An exposed strand edge needs hydrogen-bond partners, while the helices beside it mix greasy side chains with charges that are costly to bury. A nanobody must accommodate both at this site on a DUF4180 domain-containing protein from Streptomycetaceae.

Target sequence: MSEHHEATETVETVAGSEVVEIAGTTVLRLPAEGTVIGGERDAMDLIGDAMGRDATWVVVPAARLGEDFFRLSTRVAGGIVQKFVNYRIGLAVTGDISEHVAASSALRDFVVESNRGNQLWFLADAGEFDARLTRA

Starting nanobody: EVQLVESGGGVVQPGGSLRLSCAASGFTFSRYSMYWYRQAAGIERELIAAISSPGRILYVDSVKGRFTISRDNSENTMYLQMNSLRAEDTGLYYCATYIPISRTEYVRYWGQGTLVTVSS

All structures and outcomes here come from computation rather than experiment. Numbering runs sequentially along each chain, not by an antibody scheme. Mutations are always in the binder, and each candidate is made from and compared with the incumbent, the best design so far.

## Position 58

Leu58 in CDR2 nestles among the target's Met44, Ile47, Met51 and Tyr87. Does Leu58Lys weaken or strengthen binding to the target?

It greatly weakens predicted binding, so leucine stays. The candidate cannot be placed reliably on the target, probably because a charged amine is poorly tolerated in this hydrophobic patch.

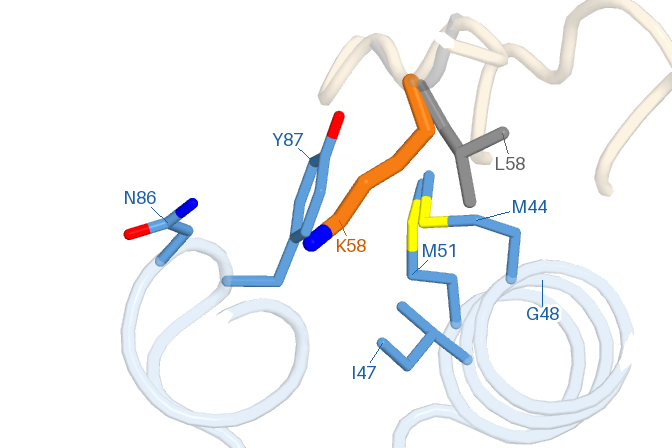
Leu58Lys is overlaid on the incumbent's pose, with the old side chain gray, the new one orange, and target residues including Met44, Ile47, Met51 and Tyr87 blue. These views use one predicted model apiece and draw its polar contacts as dashes; the text counts only contacts that most of the models share.

## Positions 101 and 104

In CDR3, Ile101 grazes target Thr13, while Thr104 rests against target Glu18 and shares a backbone hydrogen bond with Gly16. Would Ile101Leu with Thr104Met leave the nanobody binding any differently from the incumbent?

Yes, more strongly, by prediction, and both mutations are carried forward. The contacts are unchanged, so they neither explain the gain nor show which mutation supplies it.

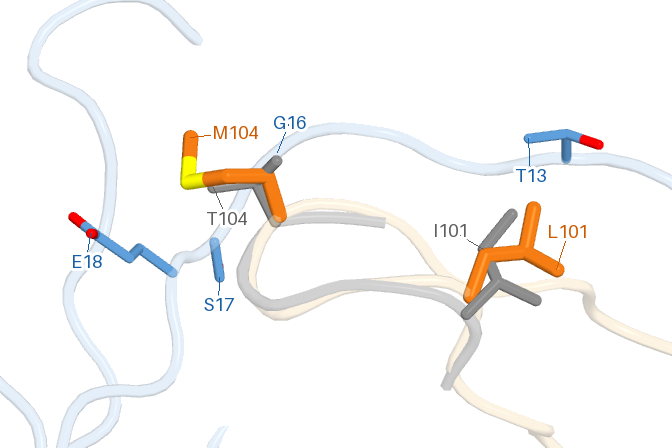
Ile101Leu and Thr104Met appear with target Thr13, Gly16, Ser17 and Glu18.

## Position 103

Arg103 in CDR3 pairs its backbone with that of target Val19. Suppose Arg103Phe were present. Would the nanobody become a poorer binder?

Yes, a far poorer one in the model, and arginine stays. The backbone bond survives, which points to the side chain. Arginine forms a salt bridge with target Glu18 in the starting design, so lost charge attraction may matter, although the incumbent lacks that bridge.

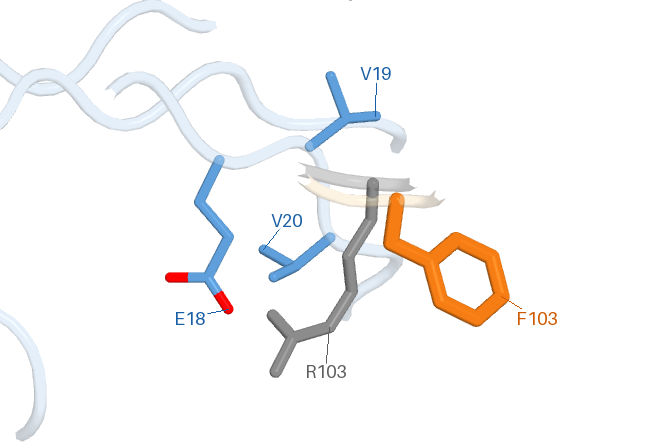
Arg103Phe is shown beside target Glu18, Val19 and Val20.

## Positions 106 and 108

Tyr106 in CDR3 lies against target Val14 and bonds to its backbone. Binder Arg108 also touches that valine, and holds target Glu12 through packing, a backbone bond and a salt bridge. Do Tyr106Ile and Arg108Thr together weaken or strengthen binding?

They sharply weaken computed binding and are discarded. No dependable pose emerges. Removing the charge that pairs with target Glu12 is a plausible cause, but the two effects cannot be separated.

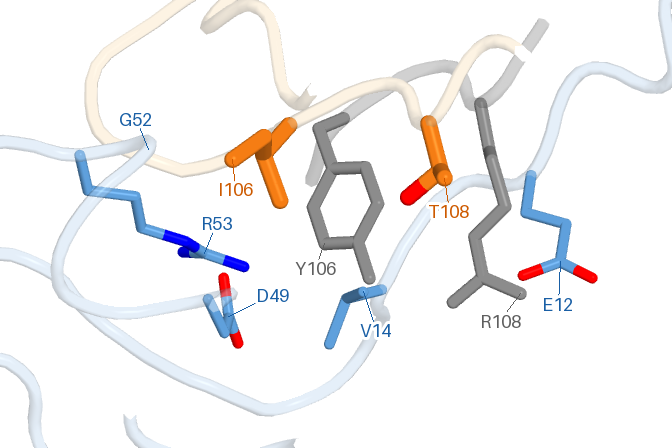
Tyr106Ile and Arg108Thr appear with target Glu12, Val14, Asp49, Gly52 and Arg53.

## Position 33

Ser33 in CDR1 only brushes target Met51 and Gly52. Would Ser33Gly make the nanobody bind any differently?

Yes, it is predicted to bind much more weakly, so the incumbent stands. Glycine keeps just a faint touch on target Gly52. Losing the beta carbon may leave a gap or loosen the binder's backbone.

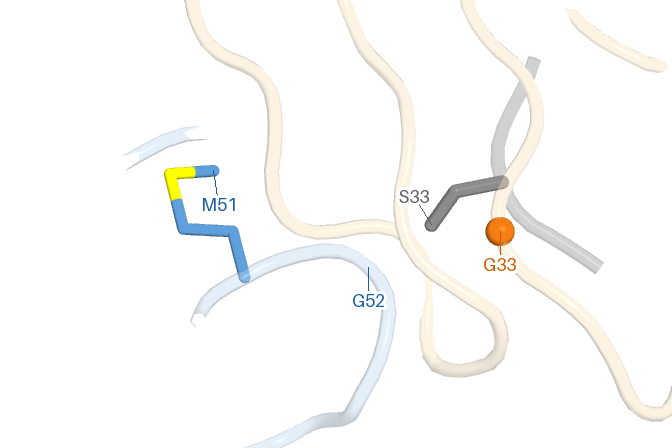
Ser33Gly is drawn next to target Met51 and Gly52.

## Alanine at 103

The incumbent's Arg103 meets target Val19 backbone to backbone. Suppose Arg103Ala were present. Would this be a poorer binder?

Yes, a poorer one by calculation, and it is dropped. The backbone bond again persists. Since both a small and a large neutral residue lose ground, arginine's charge near target Glu18 probably contributes.

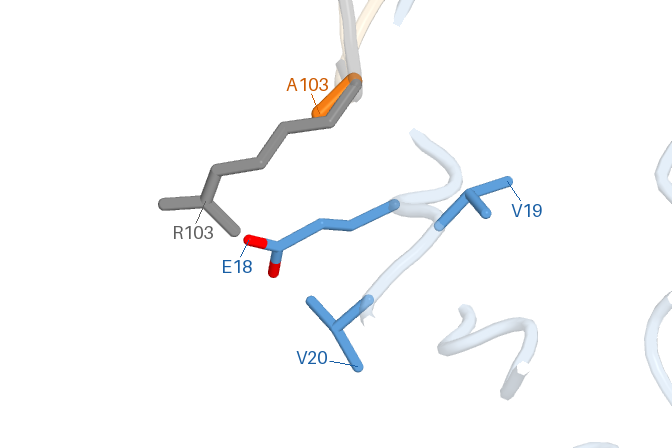
Arg103Ala is shown with target Glu18, Val19 and Val20.

## Positions 33 and 57

Ser33 lightly touches target Met51 and Gly52, and Ile57 in CDR2 skims target Tyr87. Does Ser33Leu with Ile57Met weaken or strengthen binding?

It weakens modelled binding severely, and neither mutation is kept. Leu33 now presses against target Met51 and Gly52, while Met57 remains marginal. Leucine may crowd the helix, though the methionine could share the blame.

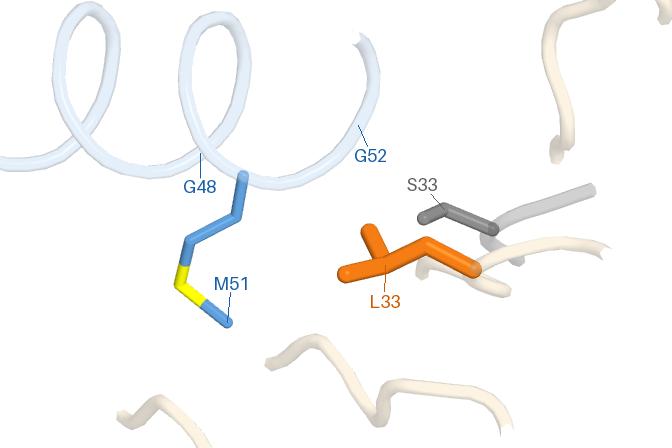
Ser33Leu appears beside target Gly48, Met51 and Gly52.

## Alanine at 33

Ser33 still sits just within reach of target Met51 and Gly52. Would Ser33Ala leave binding any different from the incumbent's?

Yes, it is predicted to be stronger, and this candidate becomes the incumbent. Ala33 merely grazes target Gly52, so added contact is not the explanation. A methyl group may suit a tight, sheltered space that glycine underfills, leucine overfills and a hydroxyl finds unfavorable.

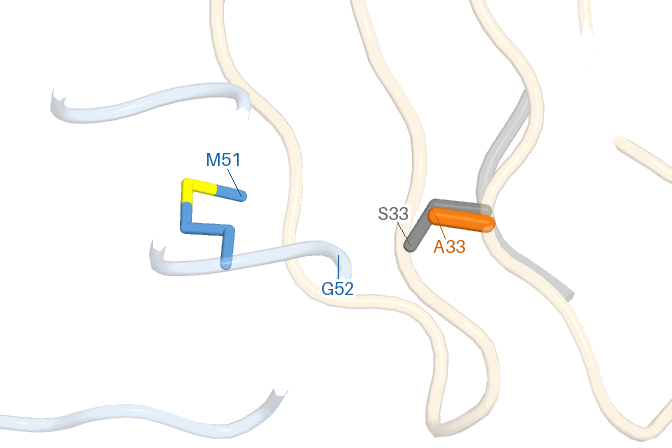
Ser33Ala is drawn with target Met51 and Gly52.

## Positions 101 and 105

Leu101 brushes target Thr13, and Glu105, also in CDR3, leans on target Ala15. Suppose Leu101Ala and Glu105Asp were present. Would the nanobody bind more poorly?

Yes, far more poorly in the prediction, so both are rejected. Ala101 has no stable contact, while Asp105 stays on target Ala15 and adds a hydrogen bond to the Gly16 backbone. Elsewhere, binder Arg56 loses its packing against target Tyr87, and binder Arg103 its bond to target Val19. One or both shorter side chains may reshape the loop.

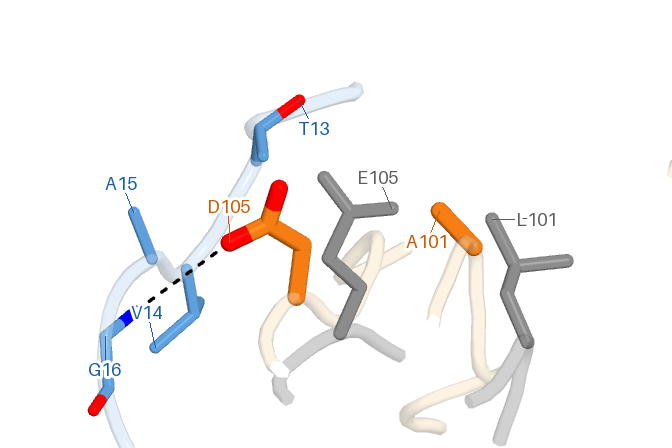
Leu101Ala and Glu105Asp appear with target Thr13, Val14, Ala15 and Gly16.

## Positions 54 and 103

Pro54 in CDR2 scarcely reaches target Asp54, and Arg103 bonds to the backbone of target Val19. Do Pro54Met and Arg103Glu weaken or strengthen binding?

They weaken predicted binding greatly and are set aside. Met54 finds no lasting partner. Glu103 keeps the backbone bond but puts a negative charge near target Glu18. Repulsion would fit the earlier results at 103, although losing proline's rigidity may also cost something.

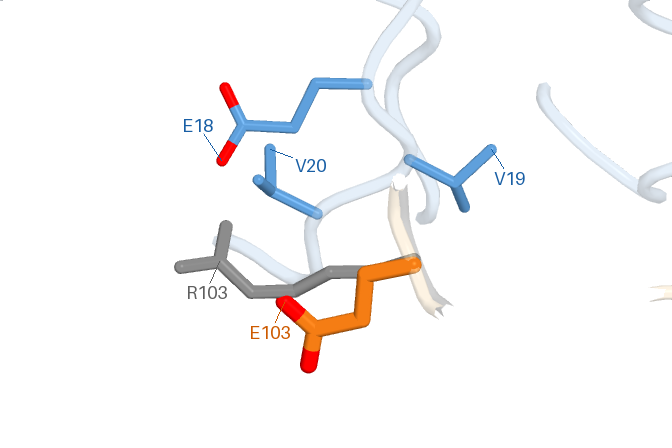
Arg103Glu is shown near target Glu18, Val19 and Val20.

## Position 106

Tyr106 lies against target Val14 and Arg53 and pairs with the valine's backbone. Would Tyr106Ala leave the nanobody binding any differently?

No, essentially no differently in the model, and the incumbent stays. Ala106 retains only the backbone bond. Binder Met104 loses its bond to target Gly16, and binder Glu105 its contact with target Ala15. However, the binder's Tyr98 and Pro100 now rest on target Arg53, and binder Ser102 hydrogen-bonds to it, which may offset the losses.

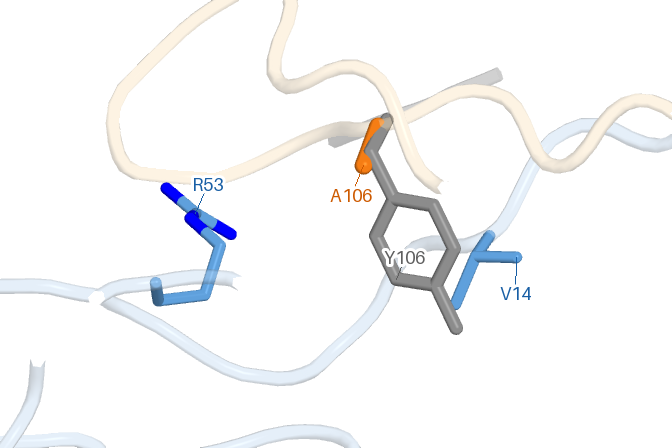
Tyr106Ala is drawn beside target Val14 and Arg53.

## Positions 103 and 106

Arg103 and Tyr106 make backbone bonds to target Val19 and Val14 respectively, and the tyrosine also leans on target Val14 and Arg53. Suppose Arg103Tyr and Tyr106Glu were present. Would this be a poorer binder?

Yes, it is computed to be poorer and is not adopted. Glu106 keeps its contacts with target Val14 and forms a salt bridge with Arg53. Tyr103 settles against target Glu18 without the Val19 bond, and binder Arg108 loses its salt bridge to target Glu12. These losses apparently outweigh the new charge pair.

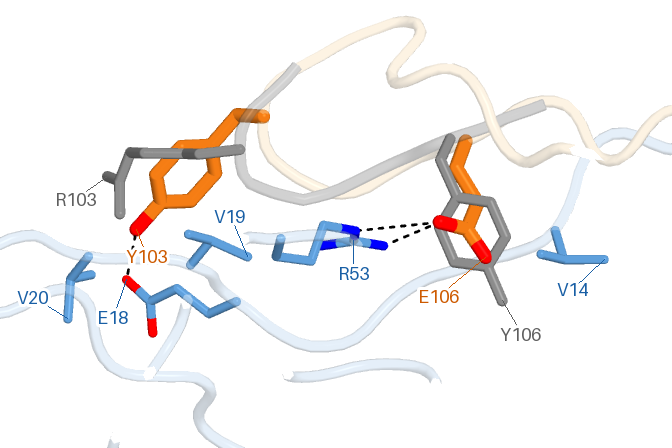
Arg103Tyr and Tyr106Glu appear with target Val14, Glu18, Val19, Val20 and Arg53.

## Position 107

Val107 in CDR3 makes only glancing contact with target Val11, Glu12 and Thr13. Does Val107His weaken or strengthen binding?

It weakens expected binding by a wide margin, so valine stays. His107 grazes target Ala7, and the pose shifts, bringing binder Tyr37 and Tyr98 onto target Val11 and Asp49 respectively. The backbone bonds to target Gly16 and Val19 disappear, as does binder Arg56's packing against target Tyr87. The larger, more polar ring probably pushes the strands out of alignment.

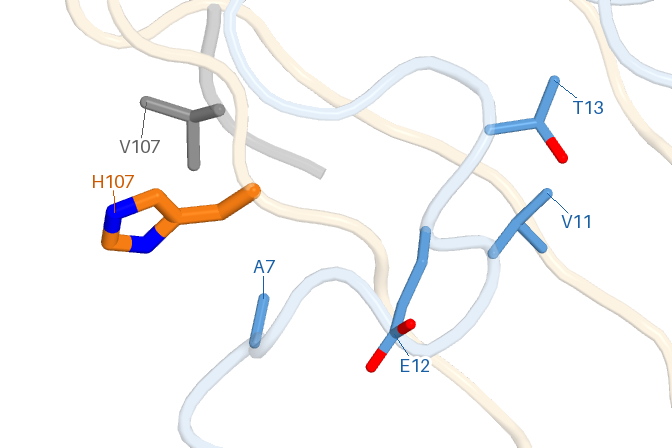
Val107His is shown with target Ala7, Val11, Glu12 and Thr13.

## Positions 106 and 109

Tyr106 contacts target Val14 and Arg53, while Tyr109 in CDR3 covers target Val11. Would Tyr106Phe with Tyr109Trp change how the nanobody binds?

Yes, it binds more weakly by prediction, and both tyrosines remain. The new rings keep the same partners, so the contacts leave the loss unexplained. Either the missing hydroxyl or tryptophan's bulk could be responsible.

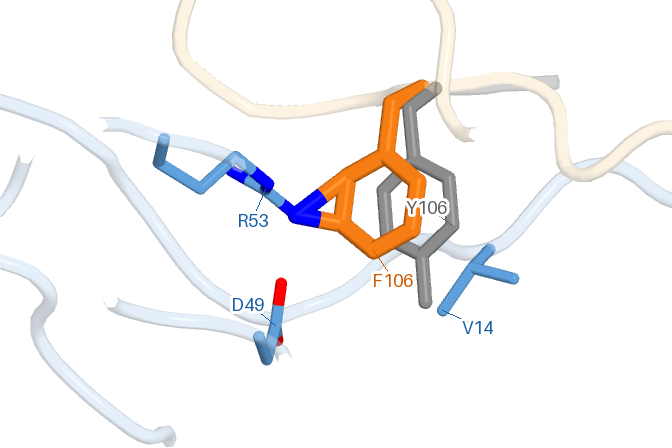
Tyr106Phe is drawn with target Val14, Asp49 and Arg53.

## Position 98

Tyr98 in CDR3 hardly touches target Asp49. Suppose Tyr98Leu were present. Would the nanobody become a poorer binder?

No, a better one in the model, and the mutation is kept. Leu98 fits against target Asp49. Binder Tyr35 gains a hydrogen bond to the backbone of target Gly52, and binder Pro100 and Ser102 engage target Arg53, although binder Arg108 loses its packing against target Glu12 and Val14. The smaller side chain may let the binder settle better against the helix.

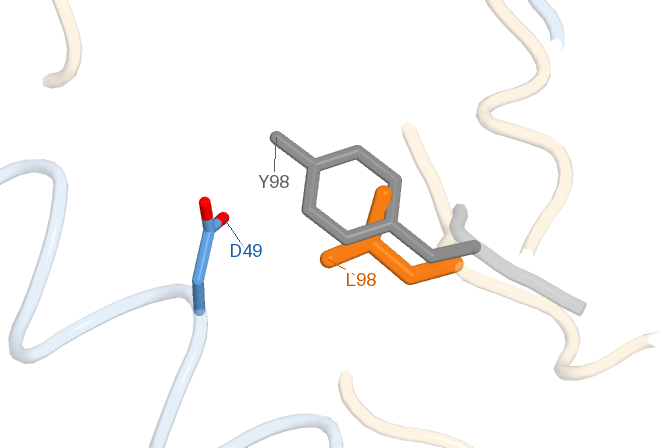
Tyr98Leu appears next to target Asp49.

## What this target wants

The best design overall carries Ser33Ala, Tyr98Leu, Ile101Leu and Thr104Met. Its interface is modelled with confidence, and it is predicted to bind far better than the starting nanobody.

Final sequence: EVQLVESGGGVVQPGGSLRLSCAASGFTFSRYAMYWYRQAAGIERELIAAISSPGRILYVDSVKGRFTISRDNSENTMYLQMNSLRAEDTGLYYCATLIPLSRMEYVRYWGQGTLVTVSS

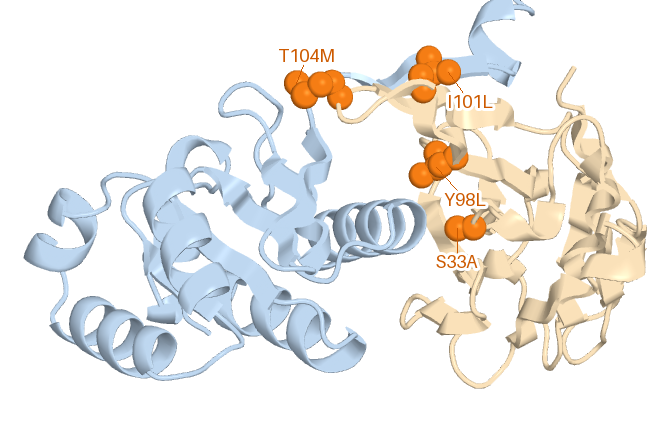
The whole final complex shows the target in pale blue and the binder in pale orange, with side chains that differ from the start as orange spheres.

The predictions favor a binder that runs along the target's strand edge, with positions 103, 106, 108 and 110 making backbone bonds to target Val19, Val14, Glu12 and Thr10. Arginine is preferred at 103, opposite target Glu18, and appears useful at 108, where it finally bridges target Glu12 and Asp49. Valine suits 107, while 106 accepts alanine about as well as tyrosine. Leu101 and Met104 are favored as a pair.

Against the helices, the predictions favor leucine at 58 for the hydrophobic patch, alanine at 33 and leucine at 98. The binder's Tyr35 hydrogen-bonds to helix backbone, and its Glu46 and Asp61 pair with target Arg41 and Lys83, though no candidate tests these three.

The predictions argue against charge at 58, neutral or acidic residues at 103, histidine at 107, and glycine or probably bulk at 33. They also favor care where contact looks slight, since the fit at positions such as 33 and 107 can matter greatly.